Student: What is the starting design, and how does it sit on its target?

The target, glutathione-dependent formaldehyde-activating protein (GFA): MKTIHKGACLCGEIRFTVATPLGAGDVCHCVQCRKWTGHQFANTEVPRAALSIEGEQHLKWFHSSNKVRRGFCNHCGSSLFFDPIDTVKHQWIGIALGAFESPTHTKINLHIFTAEKGDYYEITDGAKQNDY

The starting minibinder: GIEVEDIDEENMDYDEAQIYVRYIYRLEQSNENGEEDKEEIKKMKKKIEKIAKRLRKKLFSSQ

The two are predicted to dock like this:
């Protein structure tokens, strides 16, 4: 049985598929993720081999460090991908959960870097919280 | 895979730390953790704690 999840940026110019069930999601509350998304970065990591992207010419990459590039749509600005540069060492890529079409059949079960959480919200979903 | 020696306590930034924190979490969620794997996970978590404390200090000194 094939499991395929689909998603897109806001304007639809970038579309993707993930050909595997989605694993549990996590939310990063660090300052970089908050500035990048405007709030917090809720994502799930998928195997690179399971991800196919259409409209890749509309992807722009911001190299937030020499270890990670962050992918977004050059038209609508949707934050989509958290992509480690060393693809041999890191076989997984993070995808914004909000970009997936429903149903995802997954849930957020971890929050990381909550010590950097913005002061304007609380985490109330009962999921595990790590300060770092 | 990622090895404990790959985690550079002195020079890791938030981007790289996110990678390793998620990796550790995936390992902890595995149903097939042996004793060697549990010890390896414990060592990685100690390194990440050191990195997080360092990064938090930098946060207080910059915007």
């Amino acid at each position: 049985m094939k499991t395929i999840h689909k998603g897109a940026c806001l304007c639809g110019e970038i579309r993707f598929t993930v050909a595997t069930p989605l694993g549990a999601g996590d939310v990063c509350h660090c300052v970089q993720c908050r500035k990048w998304t405007g709030h917090q970065f809720a994502n799930t990591e998928v195997p690179r081999a399971a991800l196919s992207i259409e409209g890749e010419q509309h992807l722009k990459w911001f190299h937030s460090s020499n270890k990670v590039r962050r992918g977004f749509c050059n038209h609508c600005g949707s934050s989509l991908f958290f992509d480690p540069i060393d693809t041999v060492k890191h076989q997984w890529i993070g995808i914004a959960l909000g970009a997936f079409e429903s149903p995802t059949h997954t849930k957020i079960n971890l929050h990381i870097f909550t010590a950097e959480k913005g002061d304007y919200y609380e985490i109330t979903d009962g999921a595990k919280q790590n300060d770092y | 895979g990622i090895e404990v020696e790959d985690i550079d306590e002195e020079n890791m930034d938030y981007d790289e730390a996110q990678i390793y924190v998620r990796y550790i979490y995936r390992l902890e969620q595995s149903n097939e953790n042996g004793e060697e794997d549990k010890e390896e996970i414990k060592k990685m978590k100690k390194k990440i704690e050191k990195i997080a404390k360092r990064l938090r200090k930098k946060l207080f000194s910059s915007q």

Tutor: The binder's first helix makes most of the contacts, running from the target's Cys30 and Ser65 across Phe82 and Phe113 to Leu110. Its second helix lies against the target's Tyr132, Ala115 and Val31. Every structure and binding effect we discuss is computed, not measured. Each variant is compared with the reference, the best design so far.

Student: The binder's Gln63 has no lasting contact with the target. What does Gln63Arg do?

Tutor: Predicted binding stays about the same. Arginine finds no steady partner at this end of the chain either.

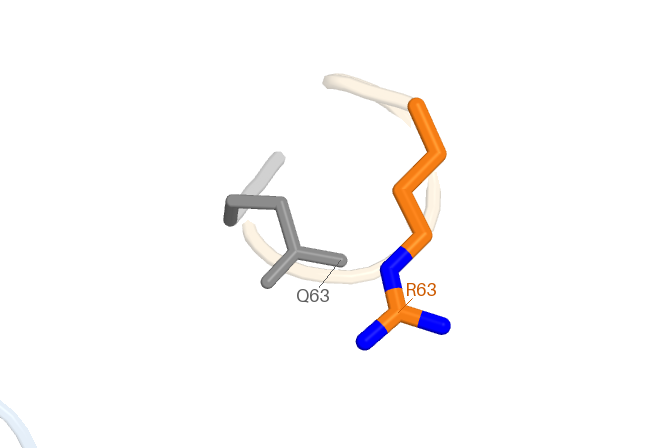
Gln63Arg, with no target residue near enough to draw; close-ups show old side chains gray, new ones orange and target residues blue. The close-ups each come from a single predicted structure, whose polar contacts are dashed; the text follows the consensus of the predictions, so the two can differ.

Student: What about Glu49Gln, where the glutamate rests against the target's Tyr132?

Tutor: The predicted effect is neutral. Glutamine keeps that contact, which suggests it doesn't require a negative charge.

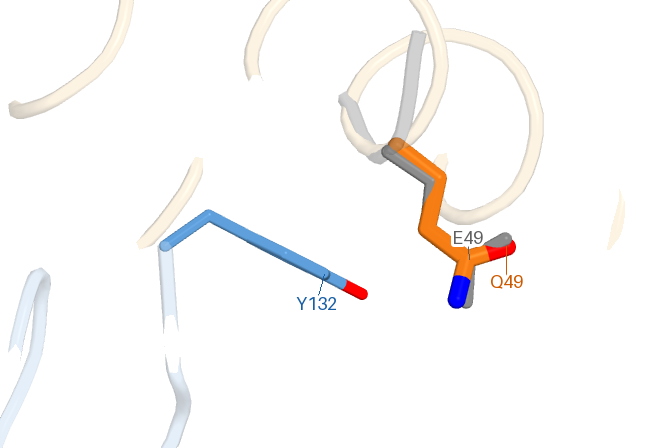
Glu49Gln beside the target's Tyr132.

Student: And Glu49Asp, shortening that same side chain next to Tyr132?

Tutor: It comes out level in the prediction. Aspartate still reaches the tyrosine, and contacts gained along the first helix bring no clear benefit.

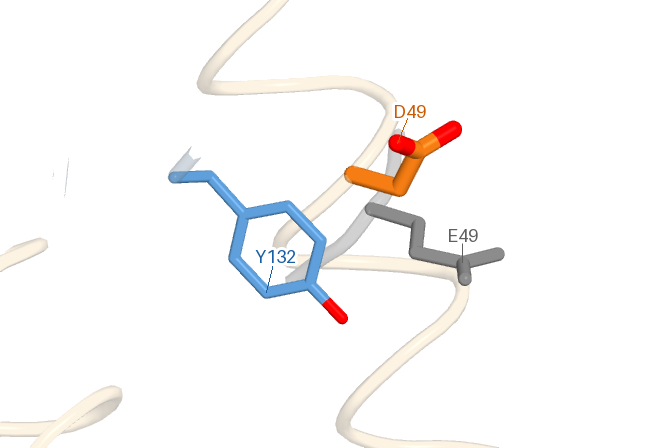
Glu49Asp beside the target's Tyr132.

Student: Now Val21Ser/Ile48Met. Valine touches the target's Ile112, Phe113 and Tyr132, and isoleucine touches Tyr132.

Tutor: This variant is predicted to bind far better and becomes the reference. Ser21 loses Phe113 but keeps the other contacts and hydrogen-bonds to the backbone of Tyr132, while Met48 lies against that tyrosine. The binder's Asp13 also gains a hydrogen bond to the target's Ser65. A small hydroxyl may satisfy the target's chain end while flexible methionine fits alongside, but neither change can be credited alone.

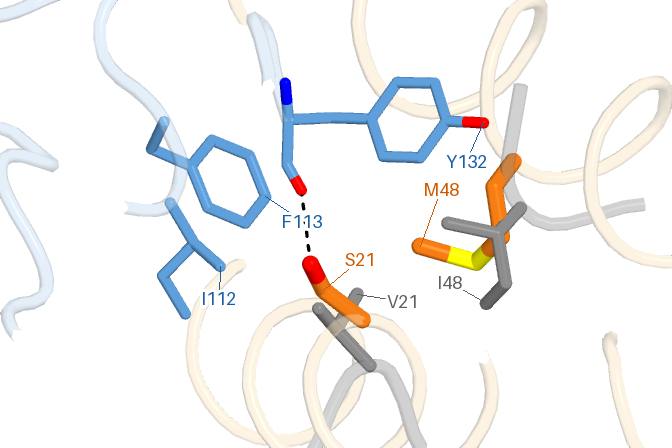
Val21Ser/Ile48Met with the target's Ile112, Phe113 and Tyr132.

Student: What happens with Gln18Phe/Met48Asn? Glutamine sits against the target's Cys28, Phe82 and Phe113, and methionine against Tyr132.

Tutor: The predicted effect is strongly negative. No reliable binding arrangement emerges, so there are no new contacts to interpret. The ring may crowd the site, or asparagine may cover the tyrosine poorly.

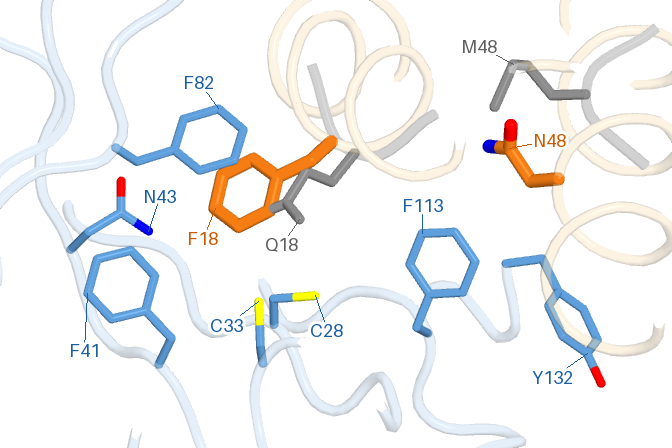
Gln18Phe/Met48Asn with target residues including Cys28, Phe82, Phe113 and Tyr132.

Student: Consider Ile2Val/Lys45Arg. The binder's Ile2 touches the target's His90, and its Lys45 just grazes Tyr132.

Tutor: Predicted binding hardly moves. Arg45 lies against Tyr132 and hydrogen-bonds to it, but Val2 lets go of His90, and the binder's Ser21 no longer nestles against the tyrosine. Gains and losses may cancel.

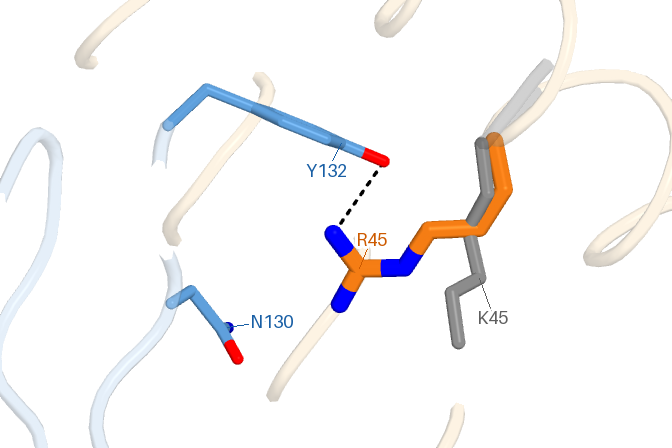
Lys45Arg near the target's Asn130 and Tyr132.

Student: How does Tyr14Met fare? The tyrosine contacts the target's Cys30, Val31, Gln32, Phe113 and Glu116, with a hydrogen bond to that glutamate.

Tutor: It comes out ahead in the prediction and is carried forward. Methionine keeps Cys30, Gln32 and Phe113 while giving up Val31 and Glu116. Lost contacts don't explain a gain, though a flexible nonpolar chain may fit more comfortably than a rigid ring.

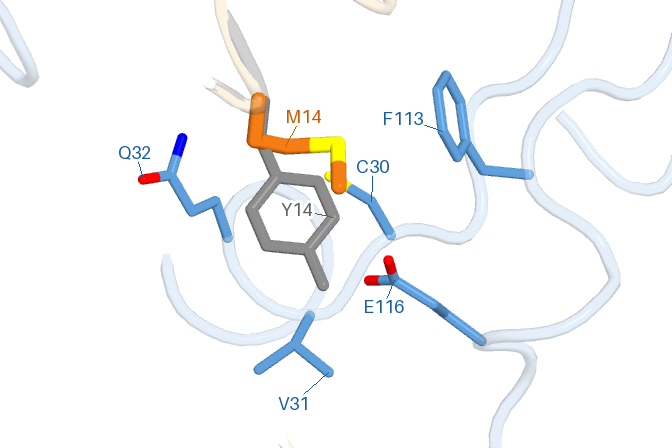
Tyr14Met with the target's Cys30, Val31, Gln32, Phe113 and Glu116.

Student: And Asp15Gln/Glu49Asp? Asp15 hydrogen-bonds to the target's Gln32, Ser64 and Ser65, touches Val68 and forms a salt bridge with Arg70. Glu49 still meets Tyr132.

Tutor: The pair is predicted to bind worse. Gln15 hydrogen-bonds to Gln32, Ser64 and Arg70 but loses Ser65 and the salt bridge, while Asp49 only brushes Tyr132. Since Glu49Asp alone was neutral in an earlier background, the lost charge at position 15 is the likelier cause.

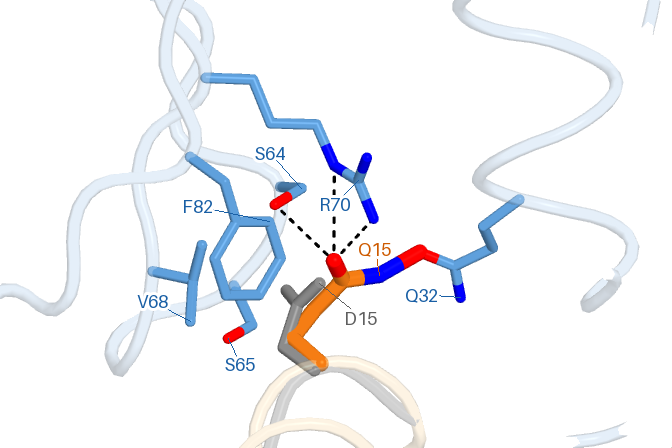
Asp15Gln with the target's Gln32, Ser64, Ser65, Val68, Arg70 and Phe82.

Student: What of Gln18Trp, replacing the glutamine against the target's Cys28, Phe82 and Phe113?

Tutor: It falls far behind in the prediction. Tryptophan keeps Cys28 and Phe82, adds the target's Cys33, Phe41 and Ile112, and loses Phe113. The binder's Arg22 also shifts off Ile112. Both variants with a ring here do badly, so this spot probably suits a slimmer or more polar side chain.

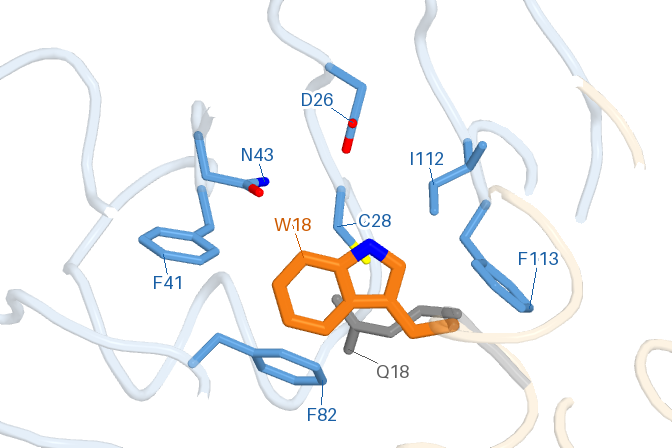
Gln18Trp amid target residues including Cys28, Phe41, Phe82, Ile112 and Phe113.

Student: Take Tyr20Lys/Tyr25Ile. Tyr20 hydrogen-bonds to the target's Lys89, and Tyr25 lies on its Leu110 and Lys128.

Tutor: The predicted effect is negative. Lys20 replaces the hydrogen bond with a positive charge close to Lys89. Ile25 keeps the old contacts and adds the target's Asn130, but the binder's Gln18 and Ser21 lose the target's Phe113 and Ile112, respectively. Repulsion is a plausible cause, although losing the ring at 25 could matter too.

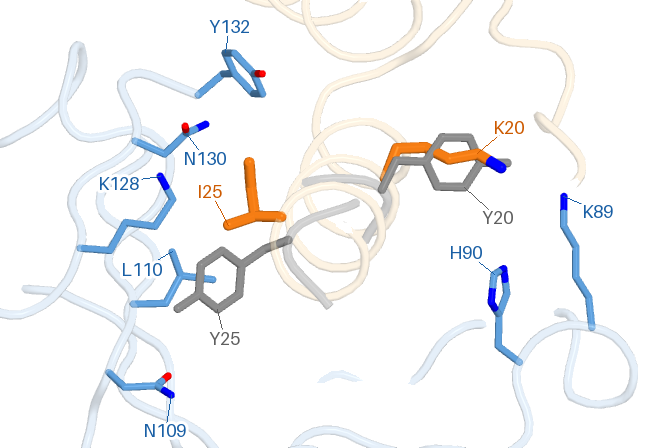
Tyr20Lys/Tyr25Ile with target residues including Lys89, Leu110, Lys128 and Asn130.

Student: Does Asp13Asn matter? That loop aspartate hydrogen-bonds to the target's Ser65.

Tutor: It is predicted to bind about equally well. Asparagine preserves the bond, so the charge seems dispensable here.

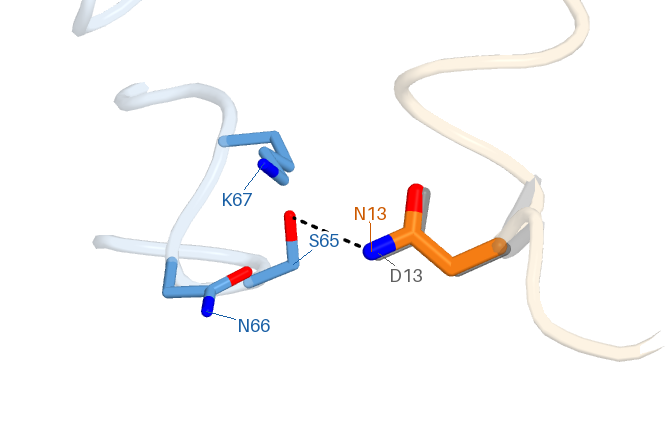
Asp13Asn near the target's Ser65, Asn66 and Lys67.

Student: How about Asp15Asn/Ala17Met? Asp15 has its hydrogen bonds and the salt bridge to the target's Arg70, and Ala17 touches the target's Phe113.

Tutor: This variant is predicted to bind much worse. Asn15 hydrogen-bonds to Gln32, Ser64 and Arg70 but cannot form the salt bridge. Met17 keeps Phe113 and reaches Tyr132, which loses its close packing with the binder's Ser21. The missing charge fits the Asp15Gln variant, but crowding by methionine may contribute.

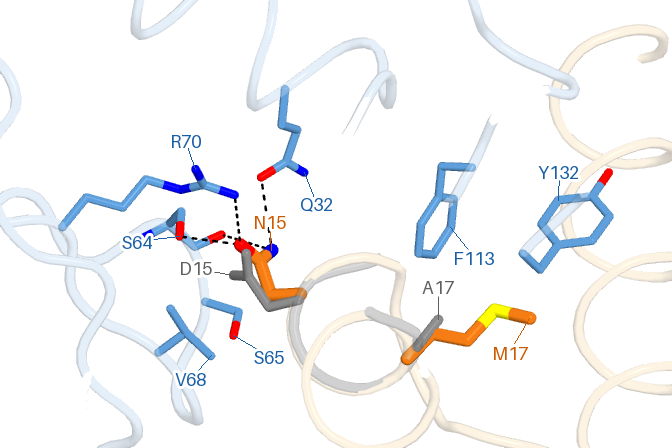
Asp15Asn/Ala17Met with target residues including Ser64, Ser65, Arg70, Phe113 and Tyr132.

Student: What does Glu49Arg do, reversing the charge that rests against the target's Tyr132?

Tutor: The predicted effect is positive, making this the new reference. Arginine stays on Tyr132, and the binder's Tyr25 gains a hydrogen bond to the backbone of the target's Asn109. Glutamine and aspartate were neutral here, so a positive charge may suit the acidic chain end around the target's Asp131, though no salt bridge appears there.

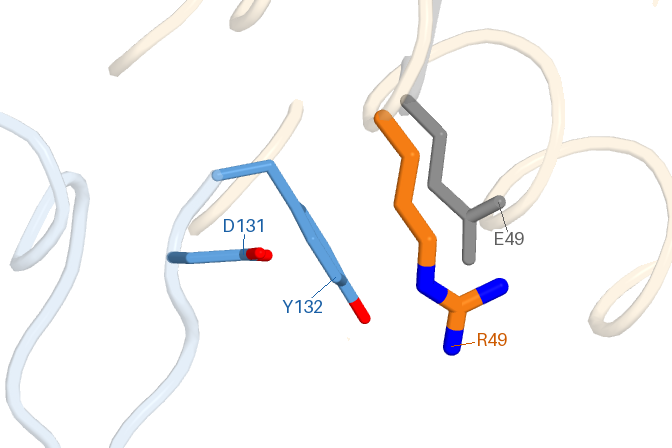
Glu49Arg beside the target's Asp131 and Tyr132.

Student: Then Tyr25Phe? Tyrosine has that bond to Asn109 and lies on the target's Leu110 and Lys128.

Tutor: It holds even in the prediction. Phenylalanine touches the same residues without the hydrogen bond, suggesting that the hydroxyl adds little.

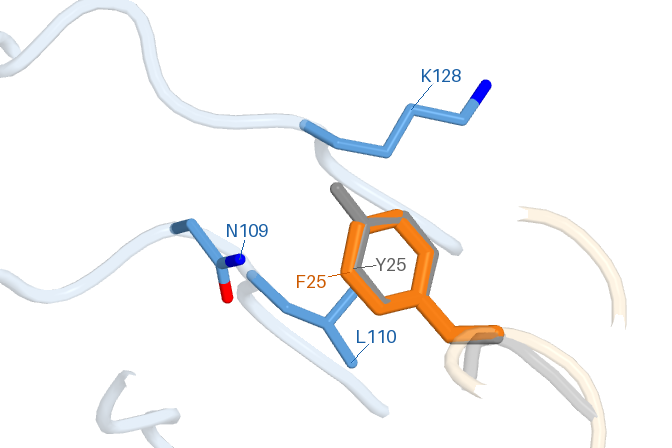
Tyr25Phe with the target's Asn109, Leu110 and Lys128.

Student: The binder's Arg26 forms a salt bridge with the target's Glu45. What about Arg26Lys?

Tutor: Predicted binding is essentially unchanged. Lysine keeps the bridge, so either positive side chain seems adequate.

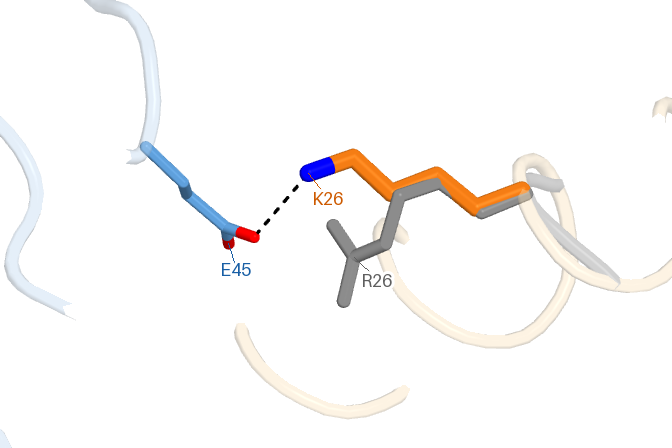
Arg26Lys beside the target's Glu45.

Student: And Asp15Tyr/Leu59Ile? Aspartate engages the target's Gln32, Ser64, Ser65 and Arg70, while leucine touches its Val31 and Glu116.

Tutor: The pair comes out far behind in the prediction, with no dependable placement on the target. A bulky, uncharged ring probably disrupts the polar site around Arg70, though the isoleucine's share is unknown.

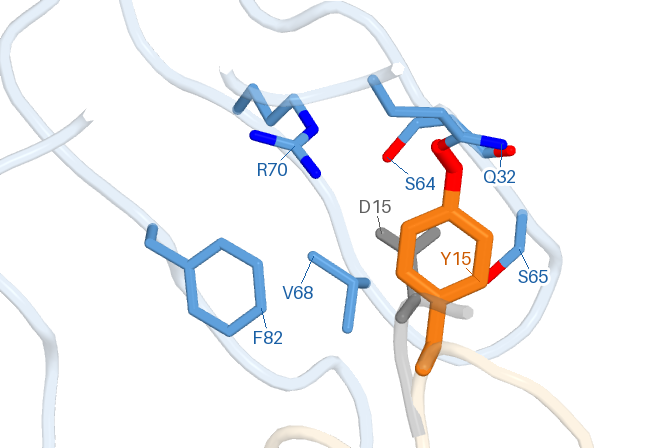
Asp15Tyr with the target's Gln32, Ser64, Ser65, Val68, Arg70 and Phe82.

Student: What about Leu59Trp, enlarging that leucine on the target's Val31 and Glu116?

Tutor: The predicted effect is negligible. Tryptophan keeps Val31 and trades Glu116 for the target's Lys35. This edge appears to have room for bulk without rewarding it.

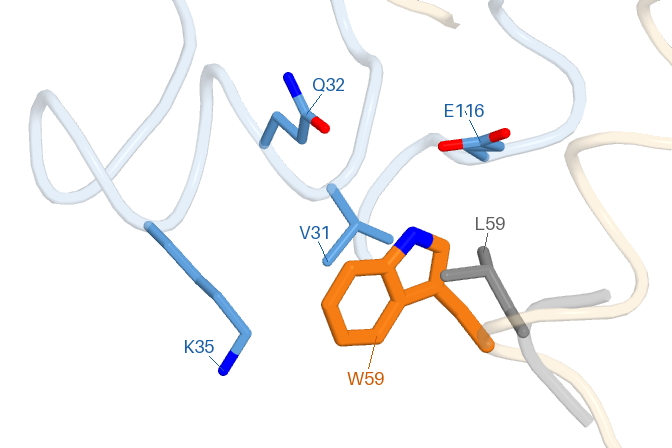
Leu59Trp with the target's Val31, Gln32, Lys35 and Glu116.

Student: How does Arg22Lys do? Arginine forms a salt bridge with the target's Asp26 and touches its Ile112.

Tutor: It ties with the reference in the prediction. Lysine bridges to the target's Asp26 and Glu45, hydrogen-bonds to Asn43 and touches Trp92. It loses Ile112, however, and the binder's Gln18 leaves the target's Phe113, which may offset the gains.

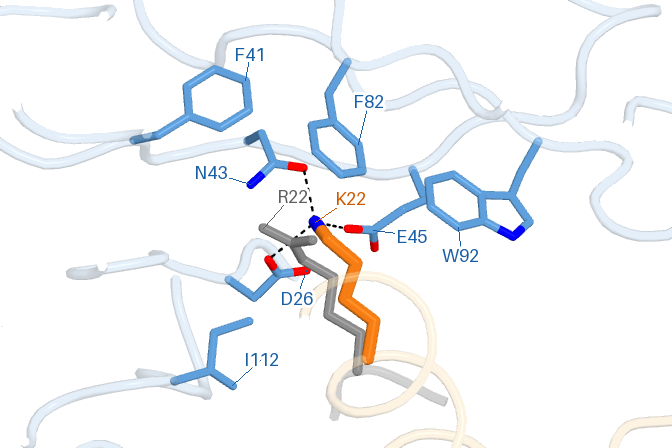
Arg22Lys with target residues including Asp26, Asn43, Glu45, Trp92 and Ile112.

Student: And Asp15Lys, replacing the aspartate held by the target's Gln32, Ser64, Ser65 and Arg70?

Tutor: It is predicted to bind far worse, and no trustworthy arrangement is found. Lysine would put a positive charge beside Arg70. This lone change supports the inference from the paired ones that the site favors a negative charge.

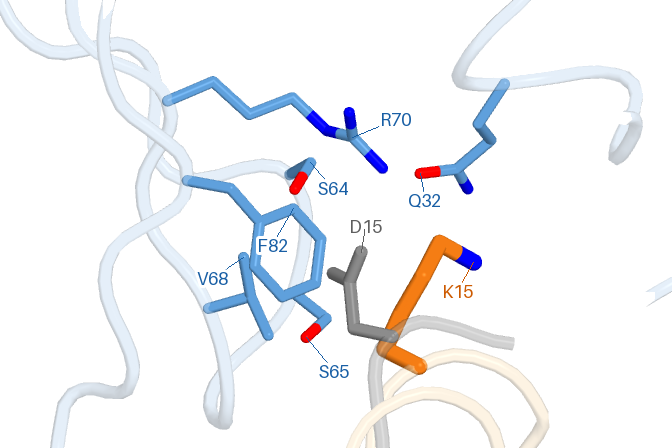
Asp15Lys with the target's Gln32, Ser64, Ser65, Val68, Arg70 and Phe82.

Student: Which design is best overall?

Tutor: The one carrying Tyr14Met/Val21Ser/Ile48Met/Glu49Arg. It is predicted to bind far better than the start, with a confidently modelled interface.

Its sequence: GIEVEDIDEENMDMDEAQIYSRYIYRLEQSNENGEEDKEEIKKMKKKMRKIAKRLRKKLFSSQ

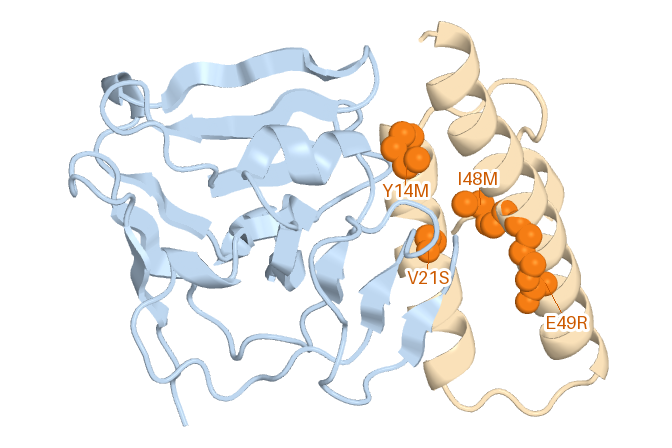
The final complex, with the target pale blue, the binder pale orange and side chains that differ from the start as orange spheres.

Student: So what does this target want from a binder?

Tutor: On the first helix, the predictions favor aspartate at 15, pairing with the target's Arg70 and hydrogen-bonding to Gln32, Ser64 and Ser65. They favor methionine over tyrosine at 14 and glutamine over tryptophan at 18, both against the target's Phe113. Arginine or lysine serves at 22 and 26, facing the target's Asp26 and Glu45, and either tyrosine or phenylalanine at 25 covers its Leu110. The binder's Ile19, never varied, lies on the target's Phe82, Pro84 and Trp92.

Around the target's Tyr132, the predictions favor small, polar Ser21 together with flexible Met48, plus positively charged Arg49. Positions 13, 59 and 63 tolerate the single changes tried. They argue against removing or reversing the charge at 15 and against large rings at 18. Less certainly, since those changes came in pairs, they disfavor bulk at 17 and a positive charge at 20, beside the target's Lys89.